# Fitting a nanobody to the mixed surface of a RelE/StbE toxin

A surface that mixes leucines with arginines poses a chemical problem: a binder must cover nonpolar groups without stranding the charges beside them. The site considered here, formed by helix, strand and loop residues of a RelE/StbE family addiction module toxin from Enterococcus asini, is such a surface.

Target sequence: MATIATSYTPFIATFFTKPTEETKLLDFIQTKLPIYVAQRSPKIKPVAGSQHLYELKVHIGADFYRLAYRYESNQIQALYLTKTLRKVHFDREVLRFLRSSS

Starting nanobody: QVKLEESGGGLVQAGGSLRLSCAASGSVSGIFLVGWFRQAPGKEREFVADILRKNGGTYYADSVKGRFTIYRDNYKNTVYLQMNSLKPEDTAVYYCNAFTAKDLRSYWGQGTQVTVSS

In silico complex, binder last:
């Protein structure tokens, strides 16, 4: 079975200022997210119907977030994290963020 | 891989209306967010409105809210900006932008001039 590589953007790397939350986020991306992807977890949903952008809810500390990532060619790149949990608002927020960063 | 052509700009008197069109061609299935930006001489490009491909959800800059309407015709791969109650401060070159999720890139049109005279 092909190994899924992981990476993340500077936005993800600096999202949390506290080491505890930062470590939990990066560990999730590097160790747990590939497992969810490989298992086709039902927790994963496409961003705006994309075949390339996906998201899932993640619990970090006391709060829930939605994490957006790109998945292509057995590579995961974490792109965006937010406390915006309503799906229609999240999809727009992600796409507008990525547009402004491009 | 995506080509955008704007049209519909021109000269109009204050209070008038124009409709801009942005026709997309090429790999259009990967487009997820289409929007309009504008740039007046000596100013930075500013956001006007955008529309989400999947559900048609729209968003507007405060300066145009209630006067401009963005909508799309999925059959024609075209996004429109209806501009009503035009003011001299709306004078700018208007650019269409399409954002694709596959390569995380924006594509820009060449722009169409809108001039609103008093």
């Amino acid at each position: 079975m092909a190994t899924i590589a992981t990476s993340y953007t500077p936005f993800i790397a600096t999202f949390f200022t506290k080491p505890t939350e930062e470590t939990k986020l990066l560990d999730f991306i590097q160790t747990k997210l590939p497992i969810y992807v490989a298992q086709r977890s039902p927790k994963i949903k496409p961003v705006a119907g994309s075949q390339h952008l996906y998201e899932l809810k993640v619990h970090i500390g006391a709060d829930f977030y939605r994490l957006a990532y790109r998945y292509e060619s057995n590579q995961i790149q974490a792109l965006y994290l937010t406390k915006t949990l309503r799906k229609v608002h999240f999809d727009r927020e992600v796409l507008r963020f990525l547009r402004s960063s491009s | 891989q995506v080509k955008l052509e704007e049209s519909g700009g021109g000269l109009v008197q204050a209070g008038g209306s124009l409709r801009l069109s942005c026709a997309a061609s090429g790999s259009v299935s990967g487009i997820f967010l289409v929007g309009w930006f504008r740039q007046a001489p000596g100013k930075e490009r500013e956001f006007v409105a955008d529309i989400l491909r999947k559900n048609g959800g729209t968003y507007y800059a405060d300066s145009v809210k209630g006067r401009f309407t963005i909508y799309r015709d999925n059959y024609k791969n075209t996004v429109y900006l209806q501009m009503n109650s035009l003011k001299p401060e709306d004078t700018a070159v208007y650019y269409c932008n399409a954002f694709t999720a596959k390569d995380l890139r924006s594509y820009w049109g060449q722009g169409t001039q809108v001039t609103v005279s008093s």

Every structure here is a prediction, and every statement about binding is inferred from those predictions, with nothing measured. Residues are numbered sequentially along each chain, without an antibody numbering scheme. Replacements are always in the binder, whose three recognition loops are called CDR1, CDR2 and CDR3. Each variant is built from, and compared with, the best design so far.

## CDR3 and the target's leucines

Phe99→Gln, in CDR3, is predicted to be strongly deleterious. The phenylalanine lies against the target's helical Leu95, Leu98 and Arg99, and with glutamine no reliable complex emerges. A polar amide is probably a poor substitute for a broad nonpolar ring on this patch.

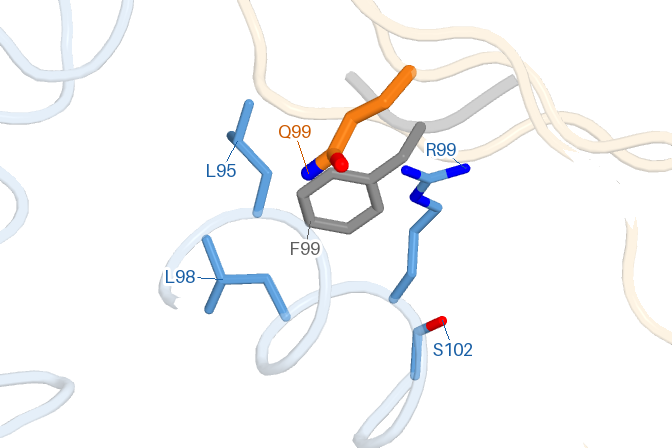
Phe99→Gln beside target Leu95, Leu98 and Arg99, with the old side chain gray, the new one orange and target residues blue, as in all close-ups. Each close-up shows one of several predicted models, with close polar atoms joined by dashes; the description keeps to bonds found in a majority of the models.

Leu104→Arg, also in CDR3, gives a large predicted loss. Leucine rests on Leu53 in a target strand, whereas the arginine variant cannot be placed with confidence. A positive charge plausibly suits neither that leucine nor the target's nearby Arg70.

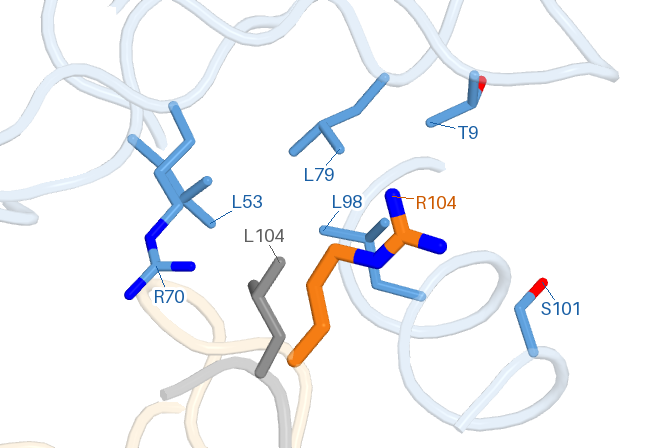
Leu104→Arg laid onto the earlier design's pose, near target Leu53, Arg70 and Leu79.

## CDR2 and the margins of the helix

With Thr58→Gly in CDR2, the modelled interface improves. Threonine only grazes target Arg92 and glycine makes no steady contact, although the binder's Phe32 now reaches target Gly49. Glycine may let the loop settle differently, but the contacts offer no clear explanation. Gly58 is carried forward.

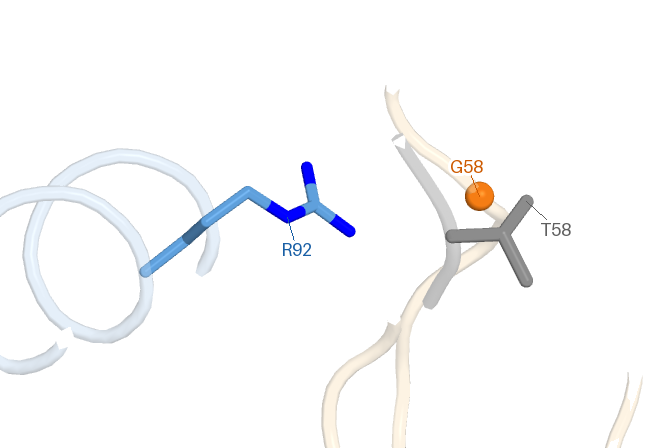
Thr58→Gly near target Arg92.

Ser106→Thr, in CDR3, is predicted to be neutral. The hydroxyl keeps its hydrogen bond to target Ser102 and adds one to the backbone of target Arg99, while binder Phe32 loses touch with Gly49. The extra methyl group appears tolerated without advantage, so serine stays.

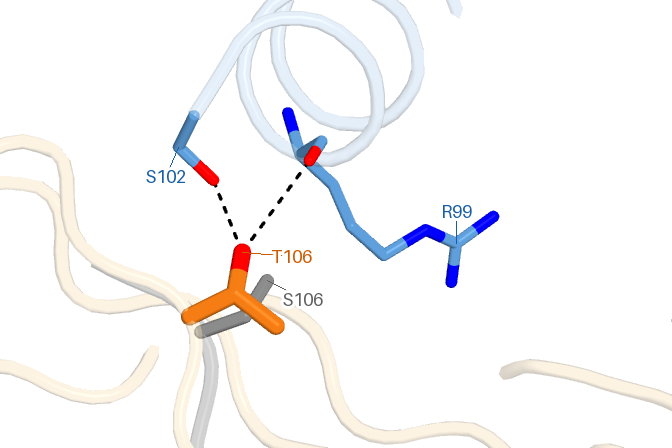
Ser106→Thr beside target Arg99 and Ser102.

Gly56→Tyr, in CDR2, scores about level with the best design so far. Glycine brushes the target's Val88 and Arg92, while tyrosine settles against Val88. There seems to be room for a ring here, but the added packing brings no predicted gain and is not kept.

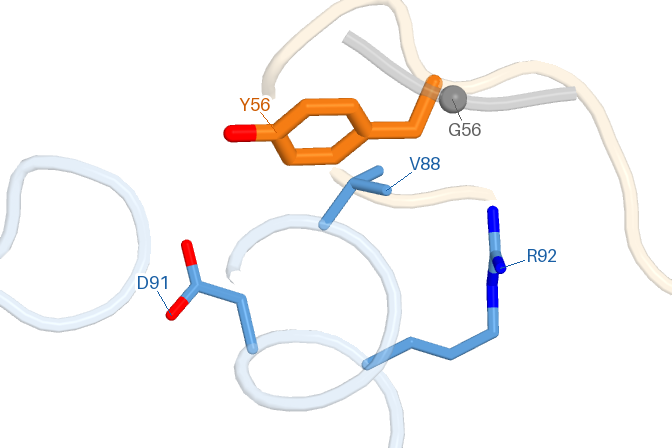
Gly56→Tyr near target Val88, Asp91 and Arg92.

Combining Tyr59→Asn in CDR2 with Asn97→Asp, Phe99→Gln and Leu104→Lys in CDR3 makes the modelled interaction much weaker. Beforehand, Tyr59 lies along target Arg92 and Arg96, Asn97 skims Arg99, Phe99 covers the helical leucines, and Leu104 meets Leu53 and Leu79. Afterwards there is no dependable binding mode. Phe99→Gln has this effect alone, so the other replacements cannot be judged.

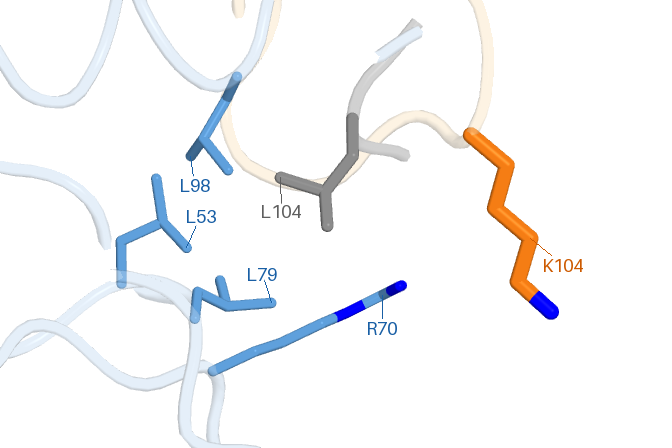
Leu104→Lys laid onto the earlier design's pose, near target Leu53, Arg70 and Leu79.

Leu52→Phe, in CDR2, is predicted to be deleterious. The ring keeps leucine's contact with target Arg92 and extends to Leu95. However, binder Gly57 loses its backbone hydrogen bond to Arg92, and binder Ala101 and Lys102 lose their packing with target Leu53 and His52, respectively. The extra bulk may disturb the fit, and leucine is retained.

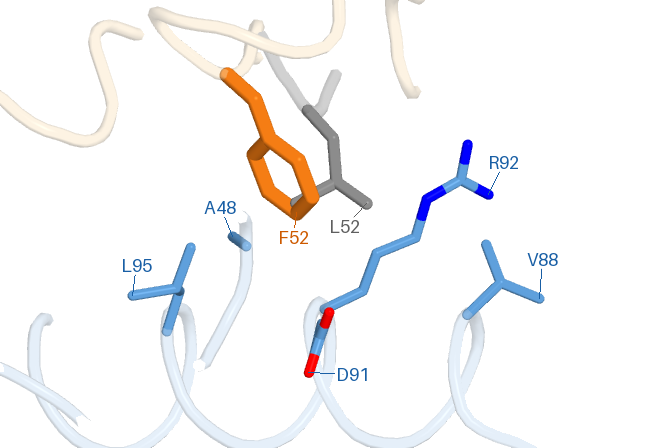
Leu52→Phe beside target Asp91, Arg92 and Leu95.

## CDR1 and the neighbouring loops

Phe32→Leu, in CDR1, produces a large predicted gain. Phenylalanine touches the target's loop residues Ala48, Gly49 and Ser50 as well as Leu95; leucine keeps only Ser50 and Leu95. A smaller, more flexible hydrophobic group may fit better between loop and helix, even though it touches less. Leu32 joins Gly58 in the best design so far.

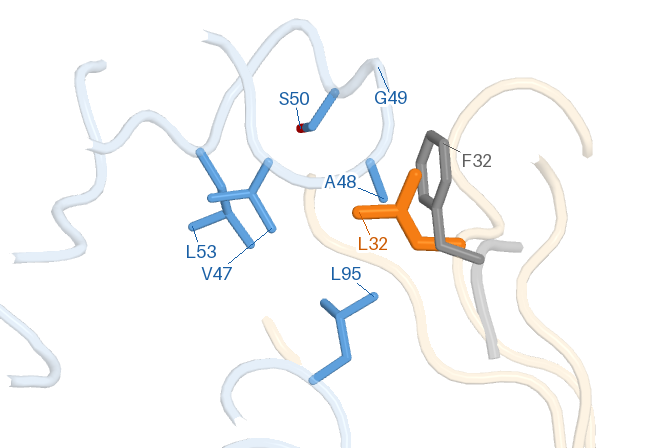
Phe32→Leu among target Ala48, Gly49, Ser50 and Leu95.

When Leu32→Phe in CDR1 is combined with Tyr59→His in CDR2 and Asn97→Lys and Arg105→Lys in CDR3, the modelled interface deteriorates sharply. Leu32 had contacted target Ser50 and Leu95, and Tyr59 had contacted Arg92, while Asn97 and Arg105 lightly touched Arg99 and Ser102, respectively. The variant has no trustworthy placement. Restoring Phe32 probably costs something, and Lys97 may repel target Arg99, but the effects cannot be separated.

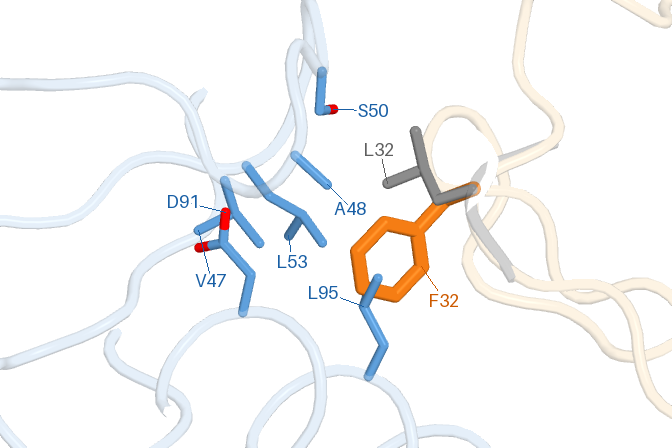
Leu32→Phe laid onto the earlier design's pose, near target Ala48, Ser50 and Leu95.

A variant carrying Lys54→Tyr in CDR2 and Phe99→Gln, Leu104→Tyr and Arg105→Ser in CDR3 scores far below the best design so far. In that design, Lys54 and Arg105 make glancing contact with target Ala48 and Ser102, Phe99 covers the helix, and Leu104 sits against Leu53, Arg70 and Leu79. The variant's position on the target is uncertain. Losing Phe99 could again be sufficient, so little is learned about its companions.

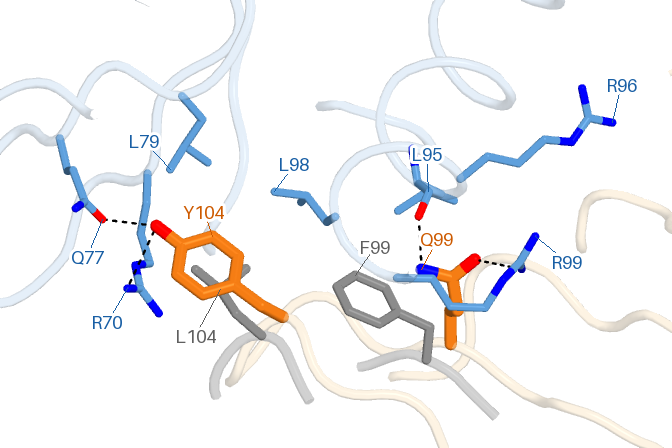
Leu104→Tyr and Phe99→Gln near target Arg70, Leu79, Leu95, Leu98 and Arg99.

## The strand face and the rim

Leu104→Ala, in CDR3, brings a predicted loss. Leucine's packing against target Leu53, Arg70 and Leu79 shrinks to faint contact with Arg70 and Ser102. Alanine is nonpolar but apparently too short to cover this face.

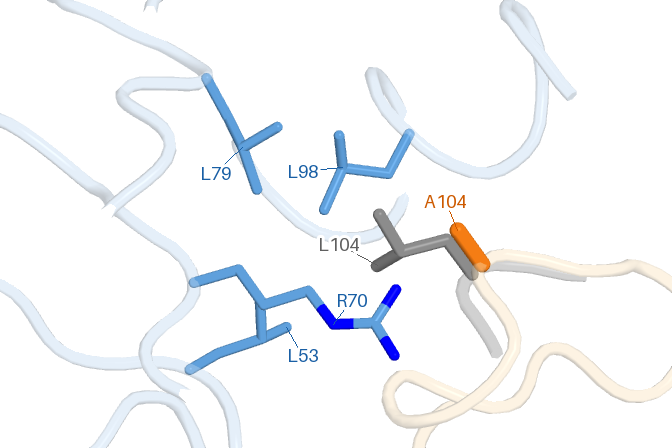
Leu104→Ala near target Leu53, Arg70 and Leu79.

Leu52→Phe in CDR2, now with Leu32 present, makes the modelled interaction weaker. The ring adds target Leu95 to leucine's contacts with Asp91 and Arg92, and binder Asn97 gains packing with Arg99. The contacts do not explain this loss, but finding it in both backgrounds suggests that leucine is the better shape.

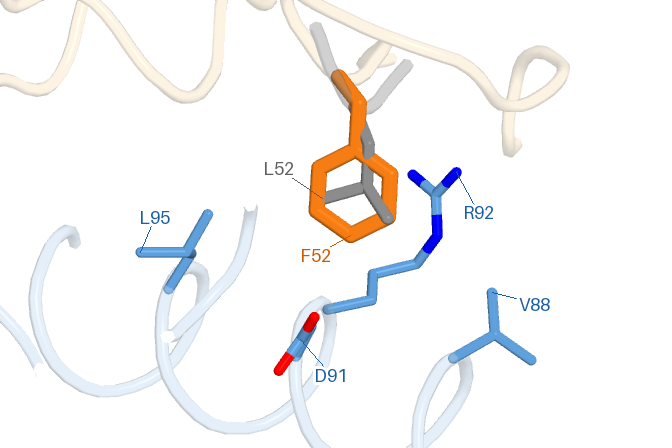
Leu52→Phe among target Val88, Asp91, Arg92 and Leu95.

The CDR2 charge reversal Lys54→Glu is predicted to be neutral. Lysine grazes target Ala48, and glutamate grazes Ala48 and Gly49. Neither forms a salt bridge, which may be why the sign of the charge matters little. Lysine stays.

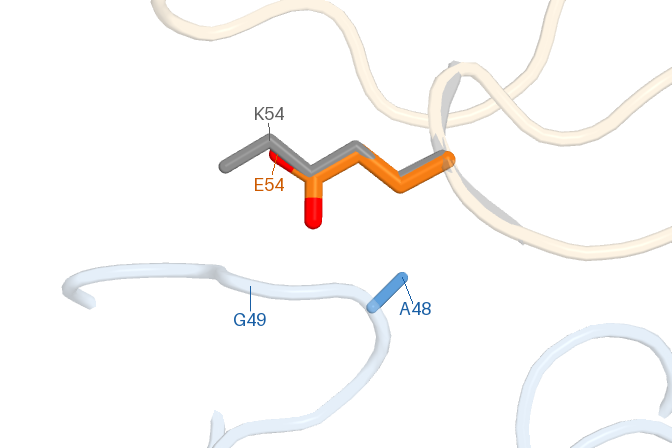
Lys54→Glu near target Ala48 and Gly49.

Lys102→Arg, in CDR3, leaves the modelled interaction about unchanged and is not adopted. Both residues lie against target His52 and hydrogen-bond through their backbone to Arg70. Either long side chain can evidently supply the packing, and the backbone is common to both.

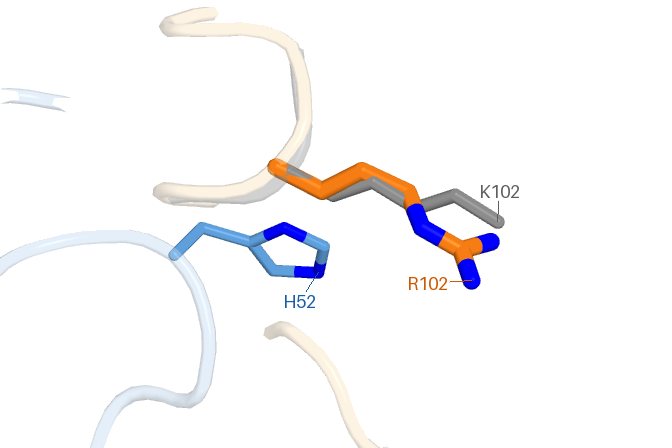
Lys102→Arg beside target His52.

For Ser106→Tyr, in CDR3, the predicted loss is large. Serine in this design only skims target Arg99 and Ser102, whereas tyrosine presses against Arg99. Since threonine was tolerated earlier, the ring may be too bulky here, although the contacts alone do not account for so large a loss.

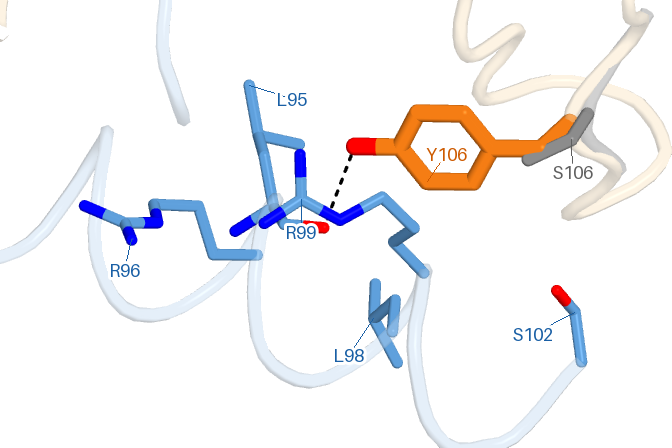
Ser106→Tyr near target Leu98, Arg99 and Ser102.

Leu33→Ile, in CDR1, scores about the same as the best design so far. Leucine touches target Leu95, Arg96 and Arg99, while its isomer keeps only Leu95. That nonpolar contact may be what matters most at this position. Leucine is retained.

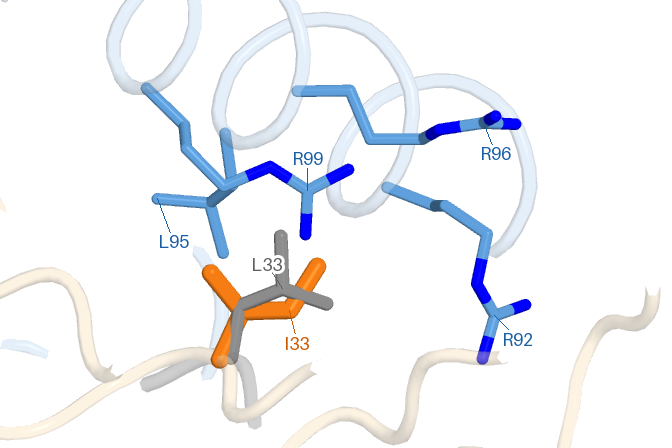
Leu33→Ile near target Leu95, Arg96 and Arg99.

With Leu104→His in CDR3, the modelled interface deteriorates. Histidine gives up leucine's packing with target Leu53, Arg70 and Leu79, instead hydrogen-bonding to Arg70, Ser101 and the Leu98 backbone and resting against Leu98 and Ser102. Binder Phe99 gains contact with Ser102, and the backbone hydrogen bond to Arg70 passes from binder Lys102 to Ala101. Polar bonds must compete with water, and here they apparently fail to repay the lost hydrophobic contact.

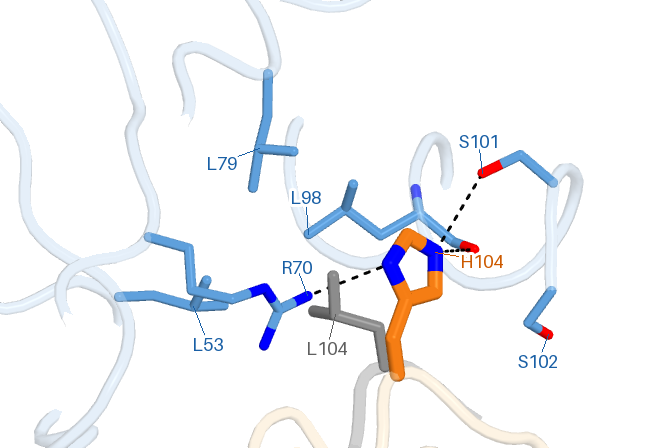
Leu104→His among target Leu53, Arg70, Leu79, Leu98, Ser101 and Ser102.

## The arginine face of the helix

Asp50→Thr, in CDR2, is predicted to be strongly deleterious. Aspartate forms salt bridges with the target's Arg92, Arg96 and Arg99. With threonine the binder adopts a different pose, in which this residue merely brushes target Gln77. An uncharged hydroxyl cannot balance the arginine cluster, which suggests that the carboxylate helps set the binder's orientation.

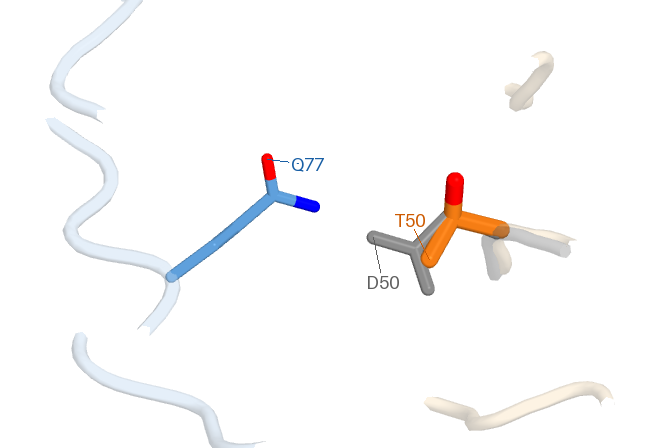
Asp50→Thr near target Gln77, with the old binder laid onto the new pose.

Together, Gly30→Ser and Leu33→Ile in CDR1 and Lys54→Glu and Gly57→Ser in CDR2 are predicted to be beneficial. Position 30 has no steady target contact before or after, and Ile33 again keeps only Leu95. Glu54 settles against target Ala48, though close to the like charge of Asp91. Ser57 preserves glycine's backbone hydrogen bond to target Arg92 and adds a side-chain one, while binder Asn97 gains packing with Arg99. Ile33 and Glu54 were each neutral alone, so the new hydrogen bond is a plausible contributor, but no variant isolates it. All four replacements are kept.

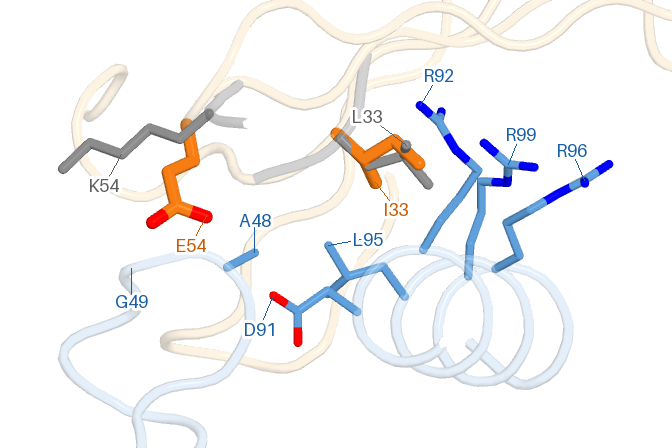
Leu33→Ile and Lys54→Glu near target Ala48, Asp91, Leu95, Arg96 and Arg99.

## The whole interface

The best design overall carries Gly30→Ser, Phe32→Leu, Leu33→Ile, Lys54→Glu, Gly57→Ser and Thr58→Gly. It scores far above the starting nanobody, and its interface is predicted with confidence.

Final nanobody: QVKLEESGGGLVQAGGSLRLSCAASGSVSSILIVGWFRQAPGKEREFVADILRENGSGYYADSVKGRFTIYRDNYKNTVYLQMNSLKPEDTAVYYCNAFTAKDLRSYWGQGTQVTVSS

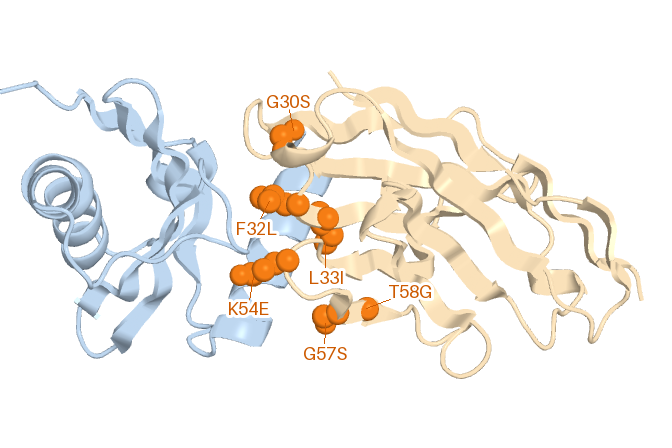
The final complex, with the target pale blue, the binder pale orange and side chains that differ from the start shown as orange spheres.

The predictions favor hydrophobic side chains of matched size over the target's leucines: binder Phe99 on Leu95 and Leu98, Leu104 on the strand face around Leu79, and Leu32 between Ser50 and Leu95, with leucine or isoleucine at position 33. For the target's arginine cluster they favor the negative charge of Asp50. Around it, binder Phe37, Phe47, Leu52 and Tyr59 lie along the arginines and Ser57 hydrogen-bonds to Arg92, although only Leu52 among these was varied alone. Glycine is preferred to threonine at position 58, and a small hydroxyl side chain suits position 106, while positions 54, 56 and 102 tolerate the single replacements tried.

The same predictions argue against removing the charge at binder position 50, placing glutamine at 99, making 104 small, polar or positive, and introducing phenylalanine at 32 or 52 or tyrosine at 106. On this target, additional contacts are a poor guide to a predicted gain unless the side chain also suits the size and polarity of its site.